# Binder substitutions against an MmcQ/YjbR family DNA-binding protein

The target was an MmcQ/YjbR family DNA-binding protein.

Target sequence: MATLDDLRRTAERMPGSEERSTTGGAAWFVRGKPYAWECHPWPSVPADMREVIAAELVVGVKVADQVDALALVEMMPDVFLRTTTPWGEPKVAFRMAGIDDDHLIELVTEAWRMQAPKYLRREFDGEDG

Starting minibinder sequence: MSDEERAERLLDLLLEFLYSEPGYEAYEELMDDIEDDPDLEELIDFLAEVEVAFAQGASAEEVSEEYRDSIEEAFDLLRRVLRRQRRRR

The predicted pose of the binder on its target:
């Protein structure tokens, strides 16, 4: 359903957003801080998650807290993968083939907001229409 | 904080990322203050990529192996930055 181009179009709307190629795939940054990334099957990733990543496009994004991540996994287990990484801030991973465009836009925008400085958030919210 | 002190803090953060859990608060503080030196910008860009690898679930050992050459280049960049600051002084 959603494609990498859908993600790119959404990220291009986020003020200050940059896409970079990393060893593990594409990642999206605002002011040097990542907010979304292609998942990569590092050996330390659980085997069942690695199998999904190897077979299809899986994207990770930052979320507000672990409760939000767990709720998404519980509500939509065919879309959202349990993340088991011990590093970093709360995040969730999902199958791009299983998510609709409106939900993708919401997740990417929320992830960007958490990393973006106040001035960029104001630019996004305060643009005339 | 001087540019040399910022570079030493970045080196410490790089080592922490390789061998322990990331120190995001210290990294974030340094990122906000370093925008004027291309070698420092390149080092910051590398640390941001390492942060993505950890978000993707990489272990410290996996990051160390995958980015070995880049880590060596980052140390070379850091040495150039420190040498440049001494010459200006």
């Amino acid at each position: 359903m959603a494609t990498l181009d859908d993600l790119r179009r959404t990220a291009e709307r986020m003020p200050g957003s940059e896409e970079r190629s990393t060893t593990g795939g594409a990642a999206w940054f605002v002011r040097g801080k990542p907010y979304a990334w292609e998942c990569h099957p590092w050996p330390s990733v659980p085997a069942d998650m690695r199998e999904v990543i190897a077979a299809e496009l899986v994207v990770g994004v930052k979320v507000a807290d672990q409760v939000d991540a767990l709720a998404l996994v519980e509500m939509m287990p065919d879309v959202f993968l349990r993340t088991t990484t011990p590093w970093g801030e709360p995040k969730v991973a999902f199958r791009m083939a299983g998510i609709d465009d409106d939900h993708l836009i919401e997740l990417v925008t929320e992830a960007w907001r958490m990393q973006a400085p106040k001035y960029l958030r104001r630019e996004f919210d305060g643009e005339d229409g | 904080m001087s540019d040399e002190e910022r570079a030493e803090r970045l080196l410490d953060l790089l080592l922490e990322f390789l061998y322990s859990e990331p120190g995001y608060e210290a990294y974030e503080e340094l990122m906000d203050d370093i925008e004027d030196d291309p070698d420092l910008e390149e080092l910051i860009d590398f640390l941001a990529e390492v942060e993505v690898a950890f978000a993707q679930g990489a272990s410290a050992e996996e990051v160390s192996e995958e980015y070995r050459d880049s880590i060596e280049e980052a140390f070379d960049l850091l040495r150039r930055v420190l040498r440049r600051q001494r010459r200006r002084r």

All structures and binding effects described here were computed, and only experiments could confirm them.

## Helices 3 and 4 beside target Thr23

The first design carried p.Glu66Gln in binder helix 4, where the glutamate had rested against target Trp42. The modelled interface was essentially unchanged, and the starting design remained the current lead. Gln66 touched target Thr23 as well as Trp42, but removing the negative charge apparently offered little by itself.

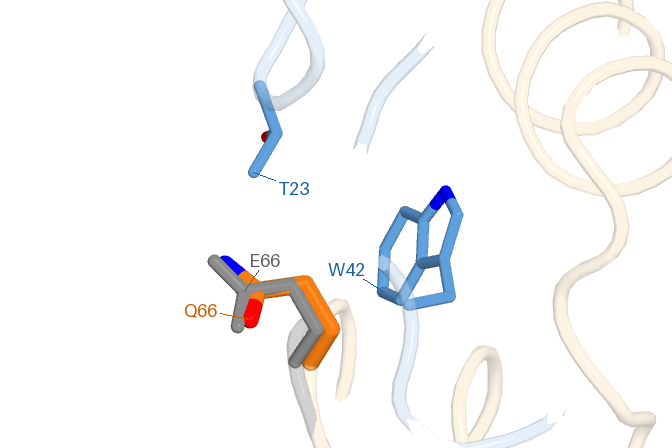
The p.Glu66Gln substitution, with the old side chain in gray, the new one in orange, and target Thr23 and Trp42 in blue. These views use one predicted model apiece and draw its polar contacts as dashes; only those that persist from model to model count as bonds in the text.

The next design combined p.Ala60Met and p.Glu66His in helix 4. Ala60 had no persistent target contact, while Glu66 lay against target Trp42. The modelled interface improved, and both substitutions were carried forward. His66 kept the Trp42 contact and hydrogen-bonded to target Thr23, while Met60 only grazed target Trp87. Binder Tyr27 also reached target Lys33, and binder Met31 and Asp32 engaged target Arg31. A ring able to both pack and hydrogen-bond may suit this site, although the design did not separate the substitutions.

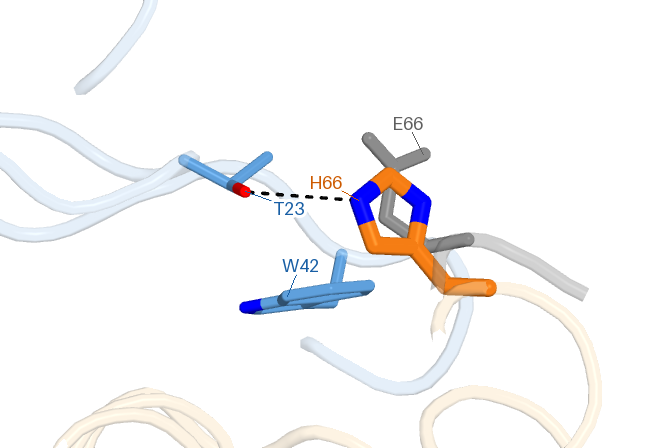
The p.Glu66His substitution beside target Thr23 and Trp42.

In p.Pro22Gly with p.Glu49Ile, a loop proline without stable target contacts was replaced along with a helix 3 glutamate that touched target Thr22 and hydrogen-bonded to Thr23. The modelled interaction got stronger, making this the current lead. Ile49 retained only the Thr22 contact. Binder Tyr24 gained a hydrogen bond to target Lys62 and packing against Glu89, binder Glu28 approached that same glutamate, and the recently added contacts with target Arg31 and Lys33 disappeared. A more flexible loop may have helped Tyr24 settle, but either substitution could have been responsible.

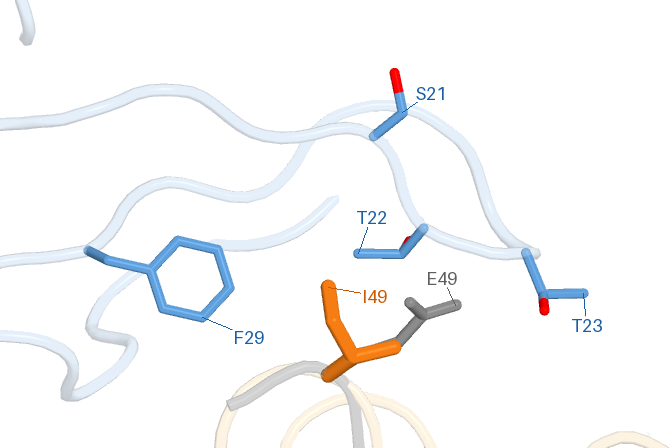
The p.Glu49Ile substitution near target Ser21, Thr22, Thr23 and Phe29.

## Contacts with target Trp87, Trp42 and Arg31

Binder Phe54, on helix 3, leaned on target Trp87 before p.Phe54Asn was tried. The modelled interface deteriorated, and the substitution was dropped. Asn54 still touched Trp87 and added a hydrogen bond to target Thr85, while binder Tyr24 lost its bond to target Lys62. A small amide probably made a poor replacement for an aromatic ring here.

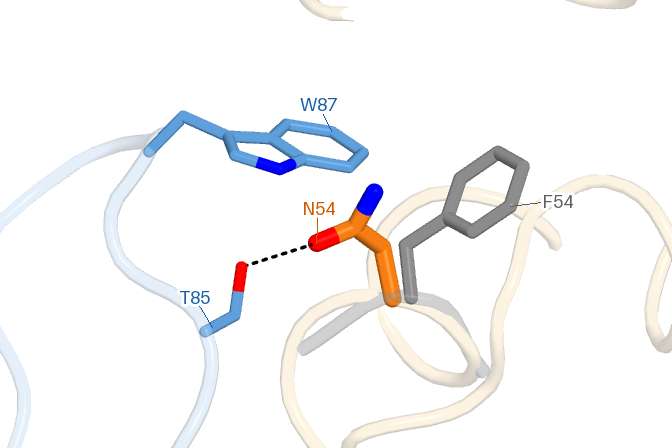
The p.Phe54Asn substitution with target Thr85 and Trp87.

Another design paired p.Phe17Leu, at a helix 1 contact with target Trp87, and p.Ala58Leu, at a loop contact with target Trp42. The modelled interaction became far weaker, so neither was kept. The binder could not be placed reliably, leaving no contacts to interpret. Lost aromatic packing and crowding in the loop were both possible causes.

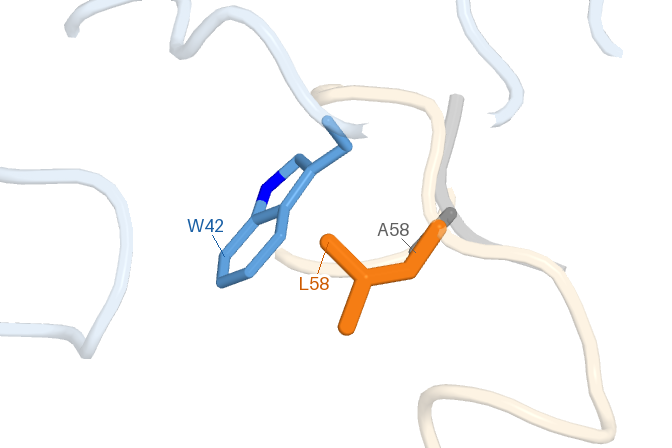
The p.Ala58Leu substitution and target Trp42.

The substitution p.Asp36Pro replaced a loop aspartate that formed a salt bridge with target Arg31. It weakened the modelled interaction and was set aside. Pro36 made no lasting target contact, and binder Tyr24 lost its hold on target Lys62 and Glu89. Beyond removing the charge pair, proline may have constrained the loop enough to disturb helix 2.

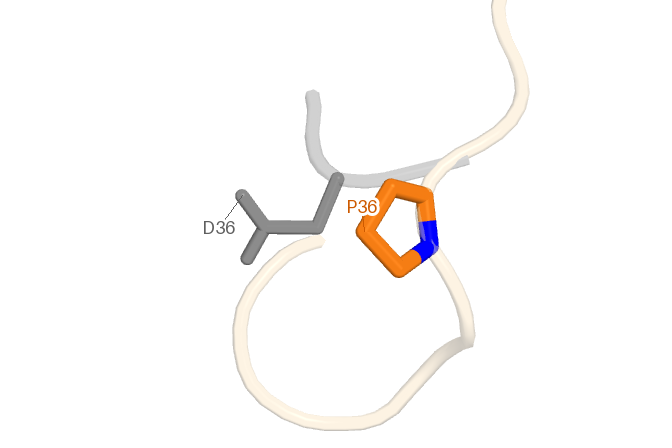
The p.Asp36Pro substitution, with the old binder overlaid on the new pose and no target residue near enough to draw.

## Binder position 66 and target Thr23

With p.His66Ile, a nonpolar side chain replaced the histidine that hydrogen-bonded to target Thr23 and touched Trp42. The modelled interface held steady, and the current lead stayed. Ile66 kept the Trp42 contact without the hydrogen bond, suggesting that this bond was dispensable. Binder Tyr27 gained contact with target Pro34, while binder Glu62 lost packing against target Ser44.

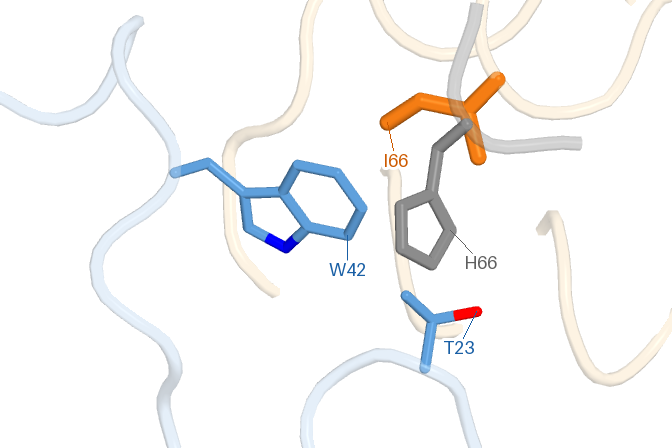
The p.His66Ile substitution next to target Thr23 and Trp42.

The same histidine was changed by p.His66Met, together with p.Tyr27Leu in helix 2, where the tyrosine had brushed target Gly32, Lys33 and Pro34. This pair made the modelled interface deteriorate and was not retained. Met66 lay against target Thr23 and Trp42, Leu27 had no consistent contact, and binder Tyr24 disengaged from target Lys62 and Glu89. Since isoleucine had been tolerated at position 66, losing Tyr27 was a plausible but unproven cause.

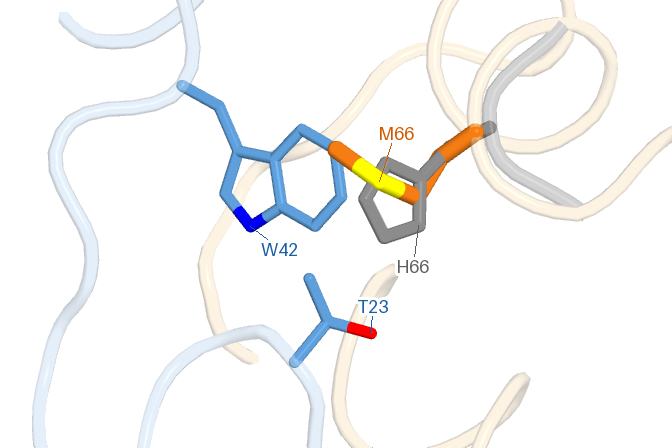
The p.His66Met substitution with target Thr23 and Trp42.

## Helix 3 along target Phe29 and Thr22

On helix 3, p.Ala48Gly removed a methyl group that sat against target Phe29. The result was a stronger modelled interaction, and the design became the current lead. Gly48 only skimmed target Phe29, Gly32 and Pro34. Binder Glu35 gained a salt bridge with target Lys33, and binder Glu28 moved away from the like-charged target Glu89. However, binder Glu51 approached Glu89 and lost its salt bridge with target Lys62. The smaller residue may have let the helices reseat, though these mixed changes did not clearly explain the gain.

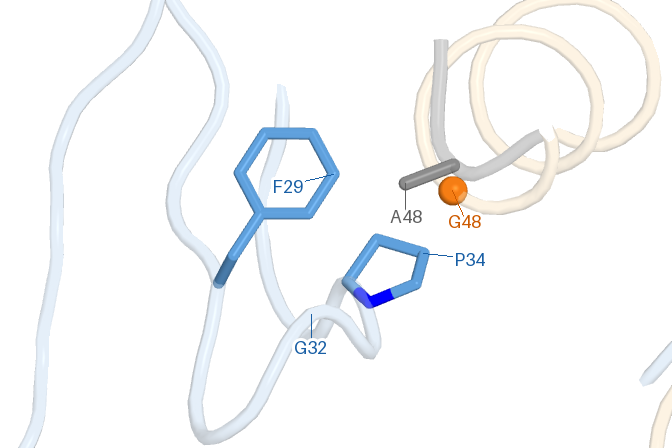
The p.Ala48Gly substitution facing target Phe29, Gly32 and Pro34.

Next came p.Asp36Gln and p.Ile49Thr. Asp36 had paired with target Arg31, and Ile49 now made only light contact with target Ser21, Thr22 and Phe29. The modelled interaction was about as strong as before, and neither substitution was adopted. Gln36 lost the salt bridge, Thr49 grazed target Arg20 and Phe29, and binder Asp45 gained a backbone hydrogen bond with Arg20. The lost bridge was perhaps compensated, or of modest value.

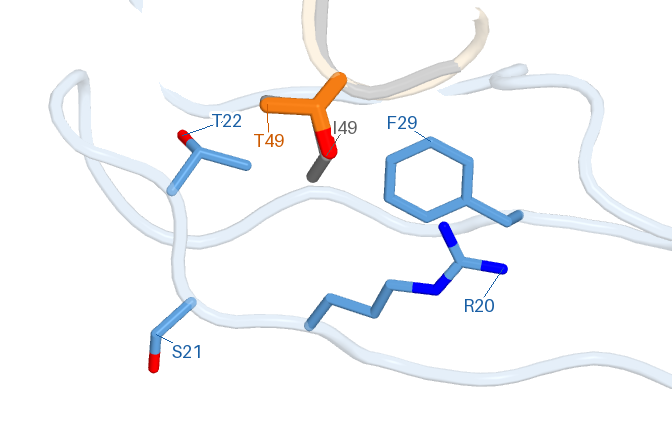
The p.Ile49Thr substitution near target Arg20, Ser21, Thr22 and Phe29.

A further design joined p.Tyr27Glu, at the light contact with target Gly32 through Pro34, and p.Ala53Tyr, where alanine met target Trp42. The modelled interface deteriorated sharply, and the current lead stood. The binder shifted, bringing Glu27 to target Pro117. Tyr53 touched target Thr22, Thr23 and Trp42 and hydrogen-bonded to Thr23, but binder Tyr24 lost target Lys62, Gly88 and Glu89. Either the added bulk at position 53 or the replacement of Tyr27 could have driven the shift.

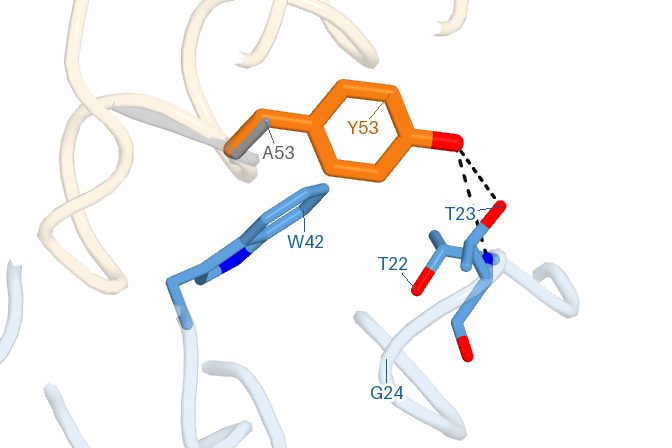
The p.Ala53Tyr substitution among target Thr22, Thr23, Gly24 and Trp42.

## The turn into helix 4

The reversion p.Met60Ala shortened a side chain that had no persistent target contact in the current lead. It made no appreciable difference to the modelled interface, and Met60 stayed. Ala60 also lacked contacts, and binder Gln56 lost packing against target Trp37. This suggested that His66 had mattered more than Met60 in their earlier joint gain.

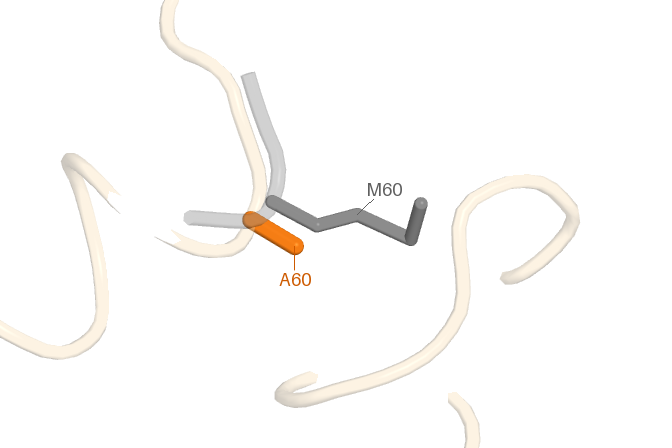
The p.Met60Ala substitution, with no target residue close enough to show.

In the adjoining loop, p.Ala58Ile enlarged a residue lying against target Trp42. The modelled interaction got weaker, so alanine was retained. Ile58 still touched Trp42, and binder Ser59 gained a hydrogen bond to target Ser44. However, binder Glu62 came off Trp42, and hydrogen bonds from binder His66 to target Thr23 and binder Tyr24 to target Glu89 disappeared. The branched side chain probably crowded the site, consistent with the earlier design containing Leu58.

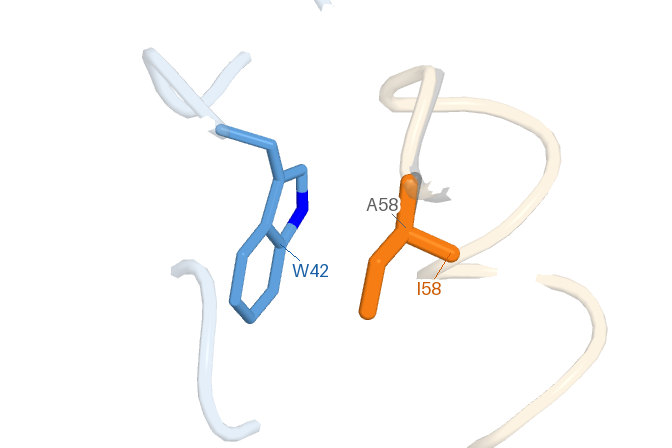
The p.Ala58Ile substitution beside target Trp42.

Its neighbour was changed by p.Gly57Ala, where glycine had lightly contacted target Trp42, Ser44, Val45 and Thr85. The modelled interface was comparable, leaving the current lead in place. Ala57 settled against Trp42. Among other changes, binder Tyr24 gained target Trp87 but lost its bond to Lys62, and binder Glu35 lost its salt bridge. There seemed to be room for a methyl group, without net benefit.

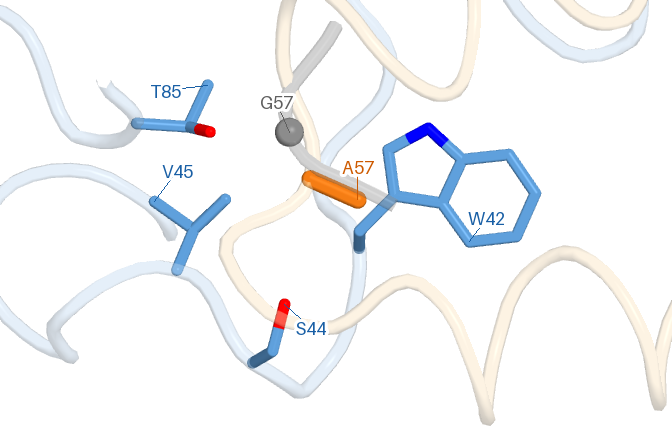
The p.Gly57Ala substitution with target Trp42, Ser44, Val45 and Thr85.

## Acidic binder residues near target Glu89, Ser44 and Lys33

Positive charges were introduced by p.Glu51Arg and p.His66Lys. Glu51, on helix 3, had touched target Pro34 near the like-charged Glu89, while His66 engaged target Thr23 and Trp42. A much weaker modelled interaction followed, and both were discarded. Arg51 kept Pro34 and formed a salt bridge with Glu89, but binder Tyr24 lost target Lys62, Gly88 and Glu89. Lys66 preserved the packing without the hydrogen bond. Arginine may have competed with Tyr24 for Glu89, although the lysine's effect was not isolated.

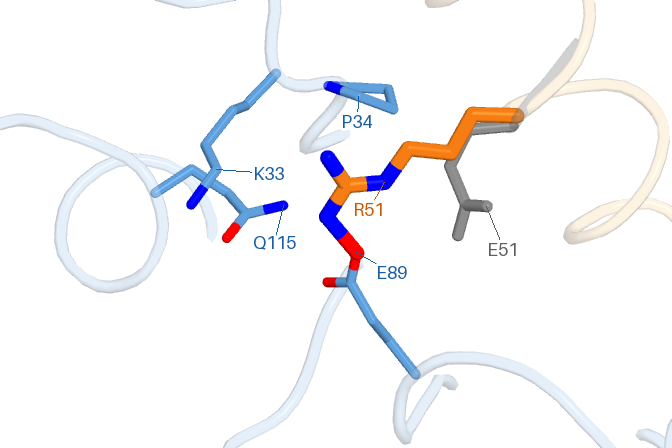
The p.Glu51Arg substitution near target Lys33, Pro34, Glu89 and Gln115.

The same glutamate was replaced in p.Glu51Gln, alongside p.Phe54Tyr at a glancing contact with target Thr85 and Trp87. The modelled interface neither improved nor deteriorated, and the current lead was kept. Gln51 held target Pro34 without the like-charge pairing, and Tyr54 made the same faint contacts as phenylalanine. Both roughly preserved shape, which may explain their tolerance.

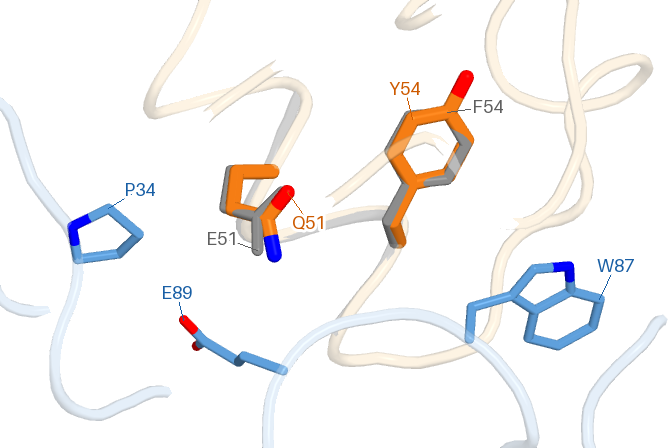
The p.Glu51Gln and p.Phe54Tyr substitutions with target Pro34, Trp87 and Glu89.

The pair p.Asp36Leu and p.Glu62Gly changed the partner of target Arg31 and a helix 4 glutamate that lay along target Trp42, Pro43 and Ser44, hydrogen-bonding to the serine's side chain and backbone. The modelled interaction weakened greatly, and neither went forward. Leu36 made no stable contact and Gly62 scarcely reached Trp42. Binder Gly57 and Ser59 formed backbone hydrogen bonds with Ser44, while binder Glu35 lost its salt bridge. Because a design with Gln36 had been tolerated, losing Glu62 was the likelier cause, through missing contacts or a less stable helix.

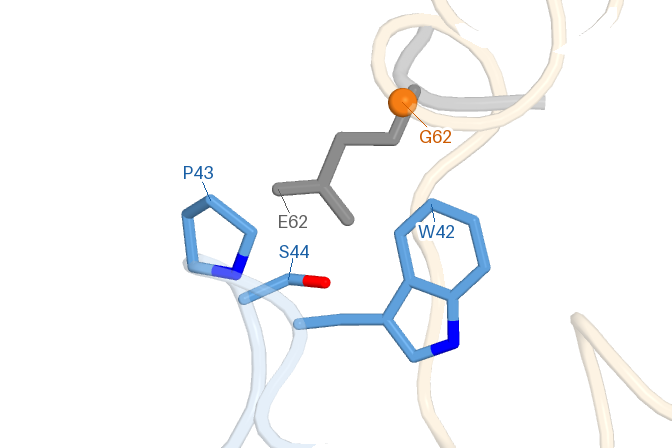
The p.Glu62Gly substitution beside target Trp42, Pro43 and Ser44.

In another design, p.Glu35Asp shortened the helix 2 residue salt-bridged to target Lys33, and p.Ala53Leu enlarged a contact with target Trp42. The modelled interaction stayed level, and the current lead was unchanged. Asp35 only brushed target Arg31 and Lys33, as Leu53 did target Thr22 through Gly24 and Trp42. Binder Gln56 gained packing and a hydrogen bond to the backbone of target Gly24, perhaps offsetting contacts lost by binder Asp36, Glu62 and His66.

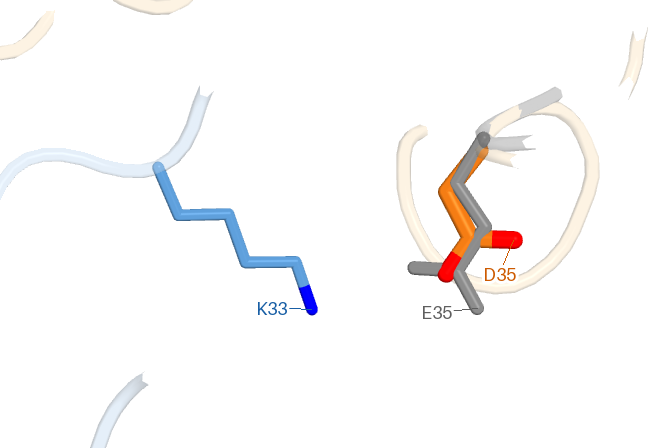
The p.Glu35Asp substitution and target Lys33.

## The whole interface

The best design overall carried p.Pro22Gly, p.Ala48Gly, p.Glu49Ile, p.Ala60Met and p.Glu66His. Its modelled interface was greatly improved over the start and was predicted with confidence.

Final sequence: MSDEERAERLLDLLLEFLYSEGGYEAYEELMDDIEDDPDLEELIDFLGIVEVAFAQGASMEEVSEHYRDSIEEAFDLLRRVLRRQRRRR

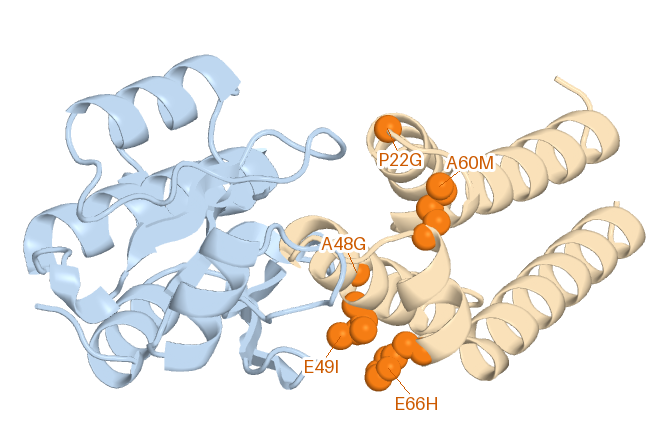
The final complex, with the target in pale blue, the binder in pale orange, and side chains differing from the start as orange spheres.

The predictions favored a binder that laid helix 3 across the target, with Val52 and Ala55 on the nonpolar surface around target Phe29, Pro34 and Trp37. Binder Asp45 paired with target Arg20, binder Gln56 hydrogen-bonded to target Glu38 and Trp42, and binder Tyr67 to target Thr23. None of these positions was varied, so their importance was inferred from contacts.

Around target Trp42, the predictions favored a small residue at binder position 58, a glutamate at 62 reaching target Ser44, and histidine or isoleucine at 66. Elsewhere on the binder, they favored glycine at 48, an aromatic ring at 54, and Gly22 with Ile49 as a pair. Binder Tyr24 appeared worth keeping against target Lys62 and Glu89, since most designs with weaker predicted binding disturbed it. Positions 57 and 60 tolerated the alternatives tried.

The predictions argued against bulk at binder position 58, proline at 36 and asparagine at 54. On the less certain evidence of paired substitutions, they also disfavored replacing binder Phe17, Tyr27 or Glu62, and introducing Tyr53, or Arg51 with Lys66. A new hydrogen bond or salt bridge often brought no predicted gain when established contacts were lost with it.